# Side-chain swaps in an antibody against a thioredoxin-like protein

The target is a thioredoxin-like domain-containing protein from Paracoccus thiocyanatus.

Target sequence: MYKFCRQSFRLKQLSGPWFAALLVLLAGSWGAAAAELRLLMFEQPGCIYCARWDAEIAPQYPLTDEGKAAPLRRLQFRDPVPPELELDRPVTFTPTFVLLDGNVEAGRLEGYPGEDFFWPLLARLIAGTETAH

Starting antibody Fv, numbered sequentially along each chain: VH: EVQLVQSGAEVKKPGESLKISCKGSGYTSKHYIVSWVRQMPGKGLEWMGFIHIEFSTTNYAPSFQGQVTISADKSISTAYLQWSSLKASDTAMYYCAREGNYYNEISLDSWGQGTLVTVSS VL: DIQMTQSPSSLSASVGDRVTITCRASQSIGDYLAWYQQKPGKAPKLLIYAASKLQSGVPSRFSGSGSGTDFTLTISSLQPEDFATYYCQQSFNNPLTFGQGTKVEIK

Folding the sequences together gives this model.
């Protein structure tokens, strides 16, 4: 059991993980080079859970397979969302992580669930982009 | 079992430097966060900031930013609190405390015994 | 900064009494609240986390309630070892902040 930021935390569940595993095996190397993934992190001053993510995850993120696949881009919560981005819905709390496939939201994690849950949840989101192809 | 053992009491003069320590012992996760908490004589508790022991990444309460330095030596599981130039107003008890290892929990579930710092001329 | 205001600042009670301490946050903090006990010359000890969850090893006479801005620590039957100062602490925003404390004294 884990605690999340109370700013209306909602985990967006990826459906069909066993389909994603099957498609990855069949598709081989199709999606890896074509997927221009990026992880957006919406943050703001005074967000202690953003600070916790920065302390626990950020130092290792660019060194991981997930971080290399989806390089981090930080956005301030109060700044206008860049108009080229196609988000499924507004960002309403921090931290919010949005996985982009190109400029289009492929999924999100609303809140920081701690180190033990962050990595498998991110990996699920990334795997979901492979099934879209 | 995690224990936090702090360095001994200090008596200093204004303008002197000081570095106090907080050593974790027992078998703990290598990925843990230590906070420093000040308690001025007869007063309540003030959170100063934290450090992640493994990565030496820090976050300071705004009122303590630039006033103290929090650092760590992961090889000996030790966090430090440091002043470059002490003031009489730095006279206080200083505690280190570990954040709980429960998902996204920001509660201080283990505390060191405290280090009394006295700054007087 | 989120200000945490405790009430009362002190109280006198007898062994066996029901004791209630309140904590008010200057803005909504959900259930991101902890309670600590501190005896003279000792480090604080965590009692309650997430507003209502009892820390391991803490007697069941301690309970916490509330969410949003108003929180309560209750000691159902005060014991001799419970005479101490109690602090609430919010973990919703940086910086973490404590209430000013409530001293519980023997009557």
């Amino acid at each position: 059991m884990y605690k999340f930021c109370r700013q209306s935390f909602r985990l967006k569940q990826l459906s069909g993980p066993w389909f994603a595993a099957l498609l990855v095996l069949l598709a081989g190397s199709w999606g890896a080079a074509a997927a221009e993934l990026r992880l957006l992190m919406f943050e703001q001053p005074g967000c202690i859970y953003c600070a916790r993510w920065d302390a626990e995850i950020a130092p290792q993120y660019p060194l991981t397979d997930e971080g290399k696949a989806a390089p981090l881009r930080r956005l301030q919560f109060r700044d206008p969302v860049p108009p080229e981005l196609e988000l499924d819905r507004p960002v309403t709390f921090t931290p919010t992580f949005v996985l982009l496939d190109g400029n289009v939201e492929a999924g999100r994690l609303e809140g920081y669930p701690g180190e033990d849950f962050f990595w498998p949840l991110l990996a699920r989101l990334i795997a979901g982009t492979e099934t879209a192809h | 079992e995690v224990q936090l053992v702090q360095s001994g009491a200090e008596v200093k003069k204004p303008g002197e430097s000081l570095k106090i320590s907080c050593k974790g012992s027992g078998y703990t996760s290598k990925h843990y966060i230590v906070s420093w908490v000040r308690q001025m004589p007869g007063k309540g508790l003030e959170w100063m900031g934290f450090i992640h022991i493994e990565f030496s990444t820090t976050n300071y309460a705004p009122s303590f930013q630039g006033q103290v330095t929090i650092s760590a030596d992961k090889s000996i599981s030790t966090a430090y609190l440091q002043w470059s130039s002490l003031k009489a107003s730095d006279t206080a008890m200083y505690y280190c405390a570990r954040e709980g290892n429960y998902y996204n929990e920001i509660s201080l579930d283990s505390w060191g015994q405290g280090t009394l710092v006295t700054v007087s001329s | 900064d989120i200000q945490m205001t405790q009430s009362p600042s002190s109280l006198s009670a007898s062994v066996g009494d029901r004791v209630t301490i309140t904590c008010r946050a200057s803005q909504s903090i959900g259930d991101y609240l902890a309670w600590y006990q501190q005896k003279p010359g000792k480090a604080p000890k965590l009692l309650i986390y997430a507003a209502s969850k009892l820390q391991s090893g803490v007697p069941s006479r301690f309970s916490g309630s509330g969410s949003g801005t108003d929180f309560t620590l209750t000691i159902s039957s005060l014991q001799p070892e419970d005479f101490a100062t109690y602090y609430c602490q919010q973990s919703f925003n940086n910086p973490l902040t404590f209430g000013q404390g409530t001293k519980v004294e023997i009557k």

No binding was measured, and every structure and outcome here is a model's prediction.

## 1. What happens with phenylalanine in place of heavy Tyr103 and methionine in place of light Phe92?

Heavy Tyr103, in CDR-H3, rests against target Tyr2 and Phe117. Light Phe92, in CDR-L3, grazes target Ile48 and Tyr49.

Result: The candidate ranks about level with the starting design, which remains the current lead. Heavy Phe103 lies against target Pro113 and Phe117, and light Met92 stays marginal. The tyrosine's hydroxyl seems dispensable on this nonpolar patch.

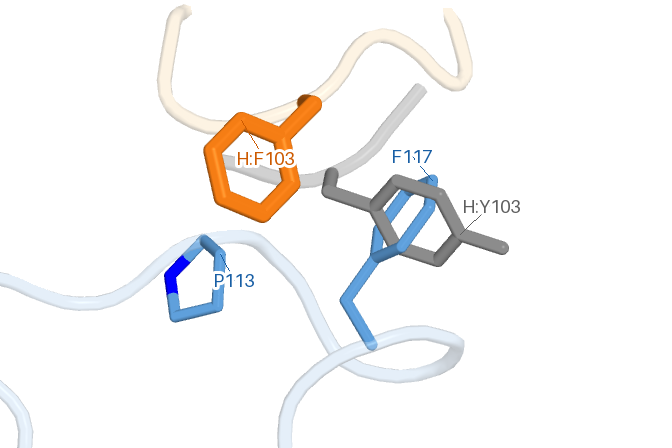
Phenylalanine in place of heavy Tyr103 near target Pro113 and Phe117, with the old side chain gray, the new one orange and target residues blue. Only one of the repeated predictions is pictured each time, with dashes for its possible hydrogen bonds; the text follows the consensus of the predictions, so the two can differ.

## 2. How does tryptophan in place of heavy Phe50 fare with aspartate in place of light Asn93?

Heavy Phe50, in CDR-H2, covers target Ala51 and Ala55. Light Asn93 only brushes target Gly46, Cys47 and Ile48.

Result: This pair scores below the current lead and is dropped. The model finds no reliable pose. A larger ring may crowd the helix, or a charge may suit the largely nonpolar loop poorly.

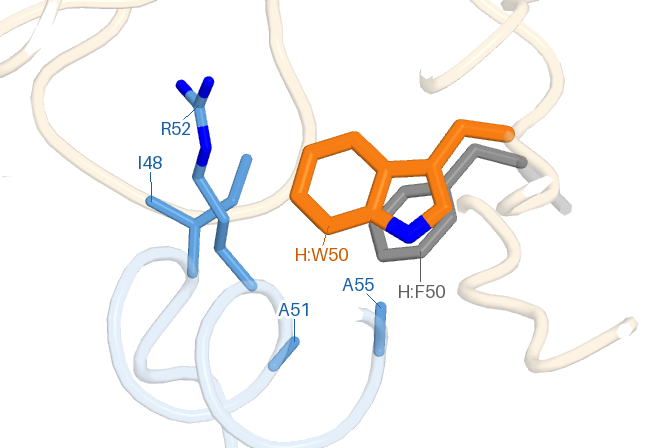
Tryptophan in place of heavy Phe50, with target Ile48, Ala51, Arg52 and Ala55.

## 3. What about leucine in place of heavy Phe55 and isoleucine in place of heavy Thr57?

In CDR-H2, Phe55 leans on target Pro59, while Thr57 touches target Ala55 and hydrogen-bonds to its backbone.

Result: The candidate ranks far worse and is set aside. Its placement is uncertain. Isoleucine lacks threonine's hydrogen-bonding hydroxyl, and leucine offers the proline no flat ring, so either loss could matter.

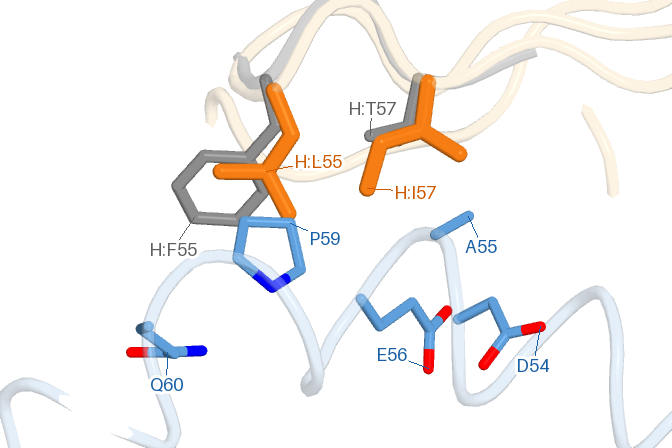
Leucine in place of heavy Phe55 and isoleucine in place of heavy Thr57, overlaid on the earlier pose near target Ala55 and Pro59.

## 4. What comes of tryptophan in place of heavy Ile33 and aspartate in place of heavy Glu105?

Heavy Ile33, in CDR-H1, sits against target Glu56. The backbone of heavy Glu105 hydrogen-bonds to target Arg52.

Result: Scoring far below the current lead, these swaps go no further. No dependable pose emerges. Tryptophan may be too bulky here, though the shorter acid could also unsettle CDR-H3.

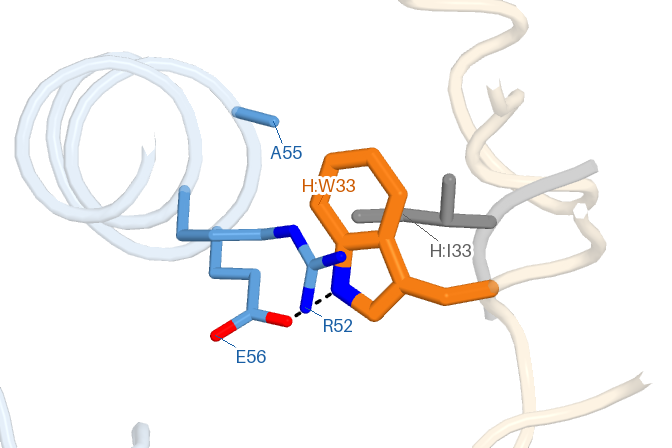
Tryptophan in place of heavy Ile33, beside target Arg52, Ala55 and Glu56.

## 5. How do arginine in place of heavy His31 and tryptophan in place of heavy Glu105 compare?

Heavy His31, in CDR-H1, hardly reaches target Glu115. Heavy Glu105 has its backbone bond to target Arg52.

Result: The ranking is essentially unchanged, so the current lead stays. Heavy Arg31 forms a salt bridge with target Glu115 and a hydrogen bond to target Gln60. However, heavy Trp105 merely skims target Tyr49, the bond to Arg52 disappears, and light Ser91 loses its backbone bond to Tyr49. Gains and losses may cancel.

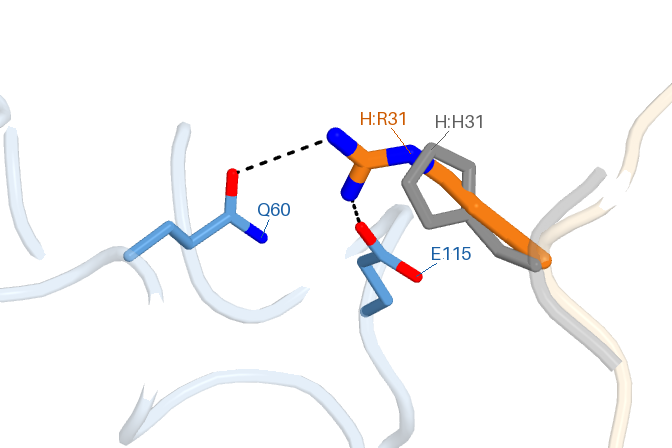
Arginine in place of heavy His31, with target Gln60 and Glu115.

## 6. What if arginine in place of heavy His31 comes with proline in place of heavy Tyr103?

Again, heavy His31 sits just within reach of target Glu115, and heavy Tyr103 meets target Tyr2 and Phe117.

Result: This candidate scores about the same and is not kept. Heavy Pro103 still touches target Phe117, suggesting that a small nonpolar ring suffices. Heavy Arg31 now holds no stable contact, so its earlier salt bridge looks unreliable.

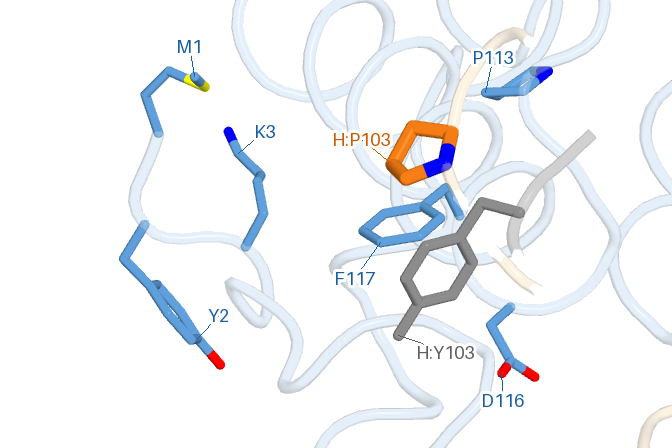
Proline in place of heavy Tyr103, near target Tyr2, Pro113 and Phe117.

## 7. What follows from arginine in place of heavy Ile33 and tyrosine in place of light Asn94?

Heavy Ile33 contacts target Glu56. Light Asn94, in CDR-L3, nestles against target Gly46 and Ile48, with a backbone-to-backbone hydrogen bond to Gly46.

Result: The pair ranks worse, leaving the current lead in place. The model cannot position it with confidence. Arginine could pair with Glu56, but target Arg52 is nearby and might repel it. The tyrosine's share is unknown.

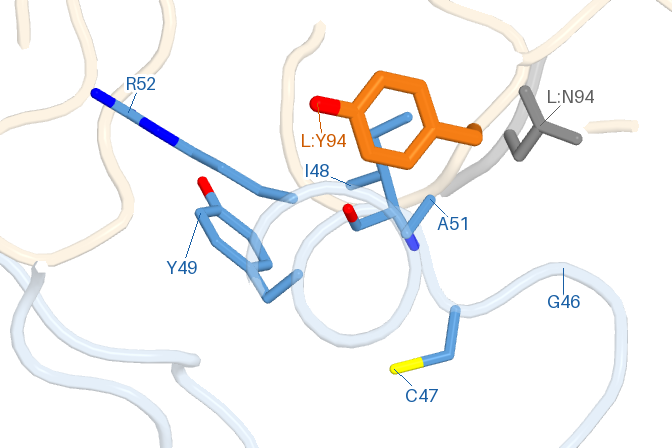
Tyrosine in place of light Asn94, overlaid on the earlier pose near target Gly46, Ile48 and Ala51.

## 8. What is the effect of glycine in place of heavy Asn104 and valine in place of heavy Ile106?

In CDR-H3, Asn104 touches target Lys3, and Ile106 fits against target Ile48, Tyr49 and Arg52.

Result: These swaps score far below the current lead and are discarded. There is no trustworthy pose to inspect. Valine offers less nonpolar surface and glycine makes a loop more flexible, either of which might loosen the fit.

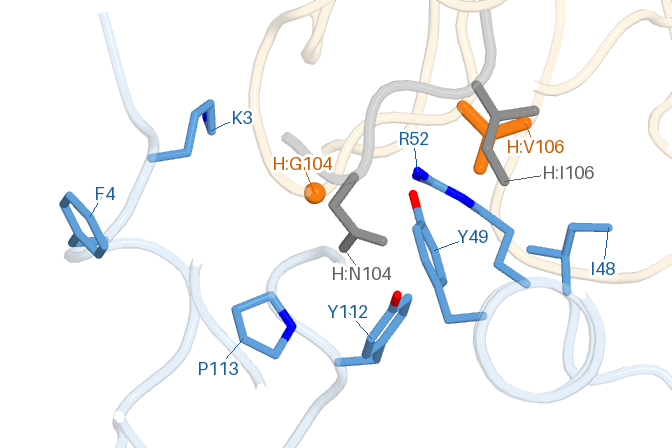
Glycine in place of heavy Asn104 and valine in place of heavy Ile106, near target Lys3, Ile48, Tyr49 and Arg52.

## 9. Where do phenylalanine in place of light Tyr32 and phenylalanine in place of light Leu96 land?

Light Tyr32, in CDR-L1, lies against target Tyr49. Light Leu96, in CDR-L3, just reaches target Ile48.

Result: The candidate ranks far worse and is left behind. Its pose is unresolved, and the old contacts do not explain so large a drop. Position 96 typically adjoins the heavy chain, where extra bulk might disturb the loops.

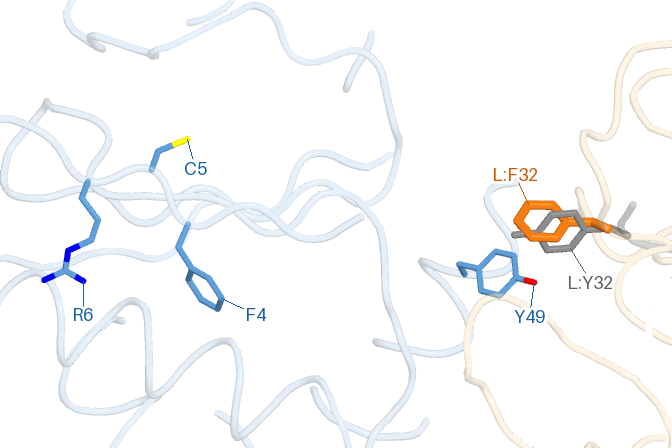
Phenylalanine in place of light Tyr32, with target Phe4, Cys5, Arg6 and Tyr49.

## 10. What happens with tryptophan in place of light Asn93 and leucine in place of light Asn94?

Light Asn93 skirts target Gly46, Cys47 and Ile48. Light Asn94 touches Gly46 and Ile48 and bonds to the Gly46 backbone.

Result: This candidate scores far above the starting design and becomes the current lead. Light Trp93 spreads across target Cys5, Gln44, Gly46 and Cys47, while light Leu94 retains the asparagine's contacts, backbone bond included. The pose shifts, and target Tyr49 loses its contacts with heavy Ile106 and light Ser91. Covering the loop with nonpolar surface plausibly drives the gain, though neither swap is tested alone.

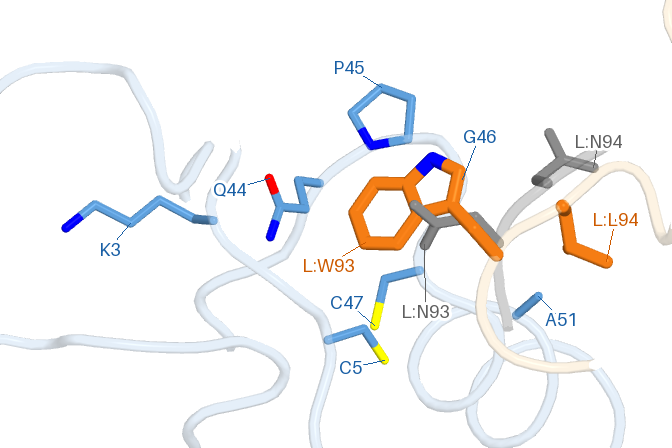
Tryptophan in place of light Asn93 and leucine in place of light Asn94, near target Cys5, Gln44, Gly46 and Cys47.

## 11. How does aspartate in place of heavy Glu99 fare with tyrosine in place of light Leu94?

Heavy Glu99, in CDR-H3, forms a salt bridge with target Arg52. Light Leu94 holds target Gly46 and Ile48.

Result: It ranks worse than the current lead, and both swaps are dropped. The salt bridge survives, and light Tyr94 keeps the leucine's contacts while adding target Ala51. Light Trp93 gains a hydrogen bond to the target Pro45 backbone but leaves target Cys5. These contacts do not clearly account for the decline.

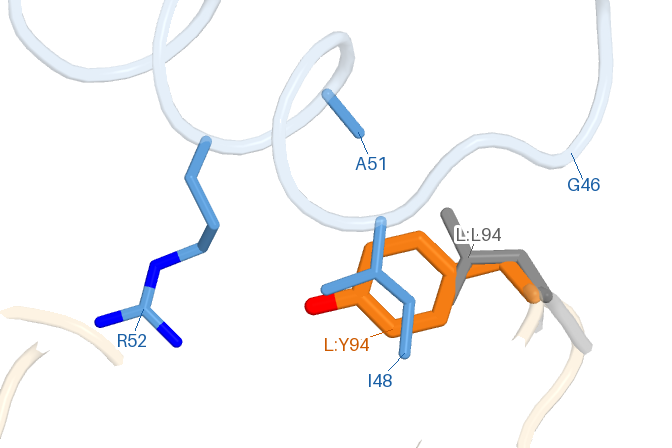
Tyrosine in place of light Leu94, with target Gly46, Ile48, Ala51 and Arg52.

## 12. What about tryptophan in place of heavy Glu99 and tyrosine in place of heavy Asn104?

Heavy Glu99 pairs with target Arg52. In the shifted pose, heavy Asn104 touches target Gln7 and makes a backbone hydrogen bond to target Tyr49.

Result: The two designs score about evenly, and the current lead holds. Heavy Trp99 meets target Ile48, heavy Tyr104 meets target Arg10, and heavy Ile106 regains target Tyr49. Added packing may offset the lost salt bridge and hydrogen bond.

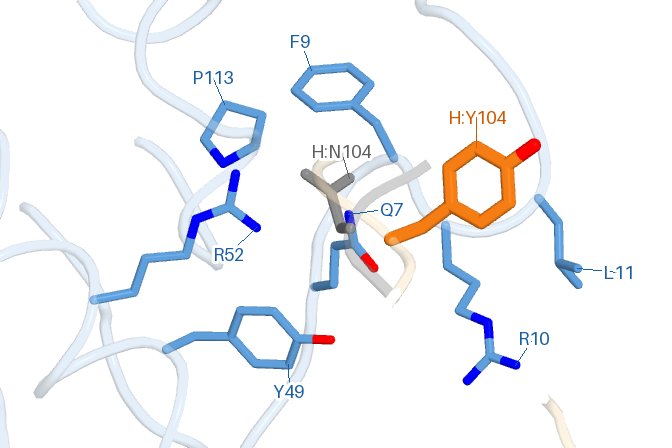
Tyrosine in place of heavy Asn104, near target Gln7, Arg10 and Tyr49.

## 13. What comes of phenylalanine in place of heavy Ile33 and phenylalanine in place of heavy Tyr102?

Heavy Ile33 now only grazes target Glu56. Heavy Tyr102, in CDR-H3, brushes target Leu11, Lys12 and Gln13.

Result: The candidate ranks better and takes over as the current lead. Heavy Phe33 lies along target Arg52, Ala55 and Glu56, while heavy Phe102 has no lasting contact. Target Arg52 also gains a hydrogen bond from heavy Asn104 and packing from heavy Ile106, although heavy Phe50 loses target Ala55. Phe33 is the likelier contributor, perhaps filling space that tryptophan would overfill, but no candidate isolates it.

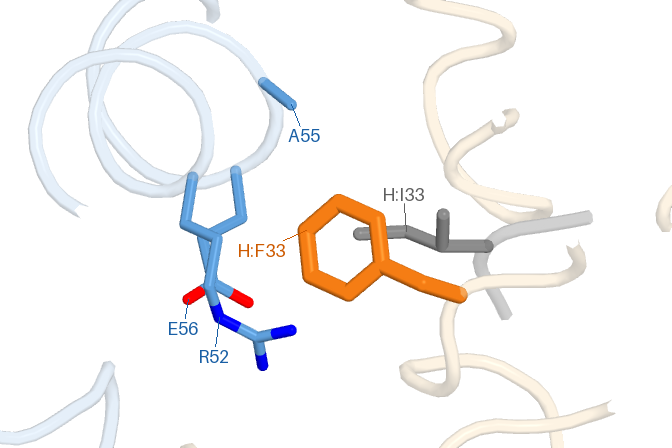
Phenylalanine in place of heavy Ile33, with target Arg52, Ala55 and Glu56.

## 14. What follows from aspartate in place of heavy Glu99 and asparagine in place of light Asp31?

Both original acids form salt bridges, heavy Glu99 with target Arg52 and light Asp31, in CDR-L1, with target Arg10.

Result: This pair scores below the current lead and is not adopted. Heavy Asp99 keeps its bridge, but neutral light Asn31 makes no consistent contact. Heavy Asn104 loses its bond to target Arg52, and light Trp93 slips off target Cys5. The missing charge may matter, though both Asp99 candidates decline and both lose the Cys5 contact.

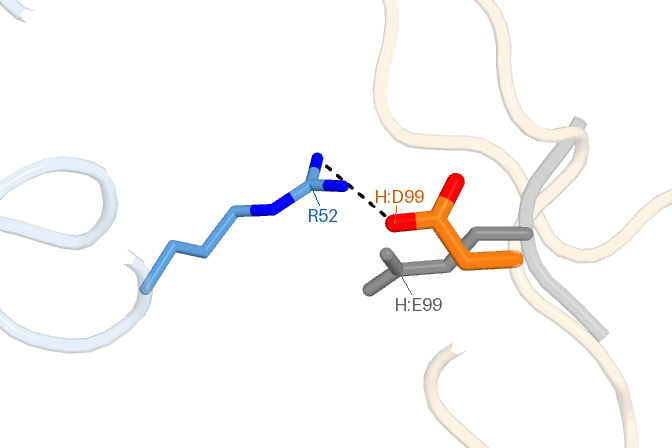
Aspartate in place of heavy Glu99, beside target Arg52.

## 15. How do lysine in place of heavy His31 and tyrosine in place of heavy Phe55 compare?

Heavy His31 has no regular partner in this pose. Heavy Phe55 rests on target Glu56 and Pro59.

Result: The ranking hardly moves, so the current lead stands. Heavy Lys31 forms a salt bridge with target Glu115. Heavy Tyr55 hydrogen-bonds to Glu115 and keeps Glu56 but leaves Pro59. Meanwhile, heavy Phe50, light Tyr32 and light Leu96 lose target Ala51, Tyr49 and Ile48, respectively, perhaps cancelling the polar gains.

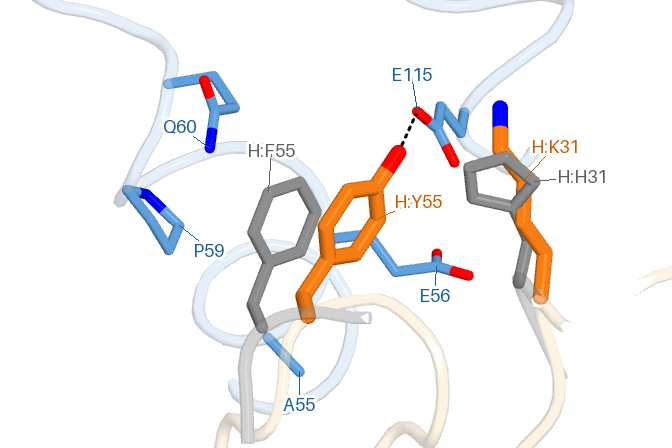
Lysine in place of heavy His31 and tyrosine in place of heavy Phe55, near target Glu56, Pro59 and Glu115.

## What does this target want from a binder?

The best design is candidate 13, carrying light Trp93 and Leu94 with heavy Phe33 and Phe102. It ranks far better than the start, and its predicted interface is moderately confident.

Final sequence: VH: EVQLVQSGAEVKKPGESLKISCKGSGYTSKHYFVSWVRQMPGKGLEWMGFIHIEFSTTNYAPSFQGQVTISADKSISTAYLQWSSLKASDTAMYYCAREGNFYNEISLDSWGQGTLVTVSS VL: DIQMTQSPSSLSASVGDRVTITCRASQSIGDYLAWYQQKPGKAPKLLIYAASKLQSGVPSRFSGSGSGTDFTLTISSLQPEDFATYYCQQSFWLPLTFGQGTKVEIK

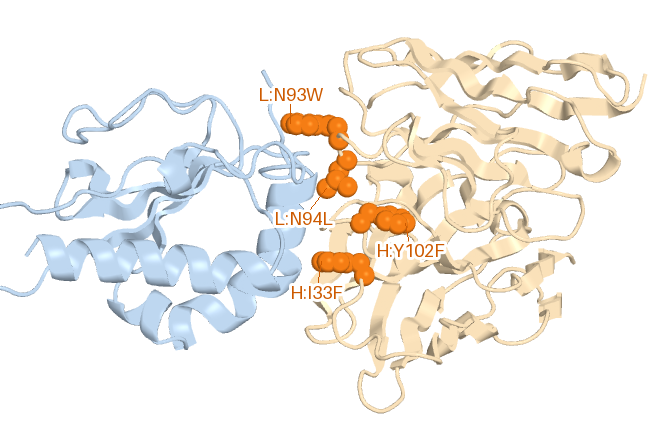
The final complex, with the target pale blue, the binder pale orange and side chains that differ from the start as orange spheres.

The predictions favor nonpolar cover for the target's Gln44 to Ile48 stretch: a broad ring at light 93, with leucine at light 94 keeping the backbone bond to Gly46. Along the adjoining helix, they favor phenylalanine at heavy 33, alongside the original heavy Phe50, His52, Phe55 and Ile106, the hydroxyl of heavy Thr57, and light Tyr32 and Leu96.

Polar partners complete the modelled interface. Heavy Glu99 and Asn104 engage target Arg52, though aromatics at both positions do about as well. Light Asp31 and heavy Glu105 pair with target Arg10. Heavy 103 tolerates several ring shapes, and reaching for target Glu115 brings no net gain.

Because every swap comes paired, the warnings are tentative. The predictions disfavor trimming heavy 99, 104 or 106, replacing heavy Phe55 and Thr57 with aliphatic side chains, and removing the charge of light Asp31. They also count against tryptophan or arginine at heavy 33, tyrosine at light 94, and the pairs that enlarge heavy 50 or light 96.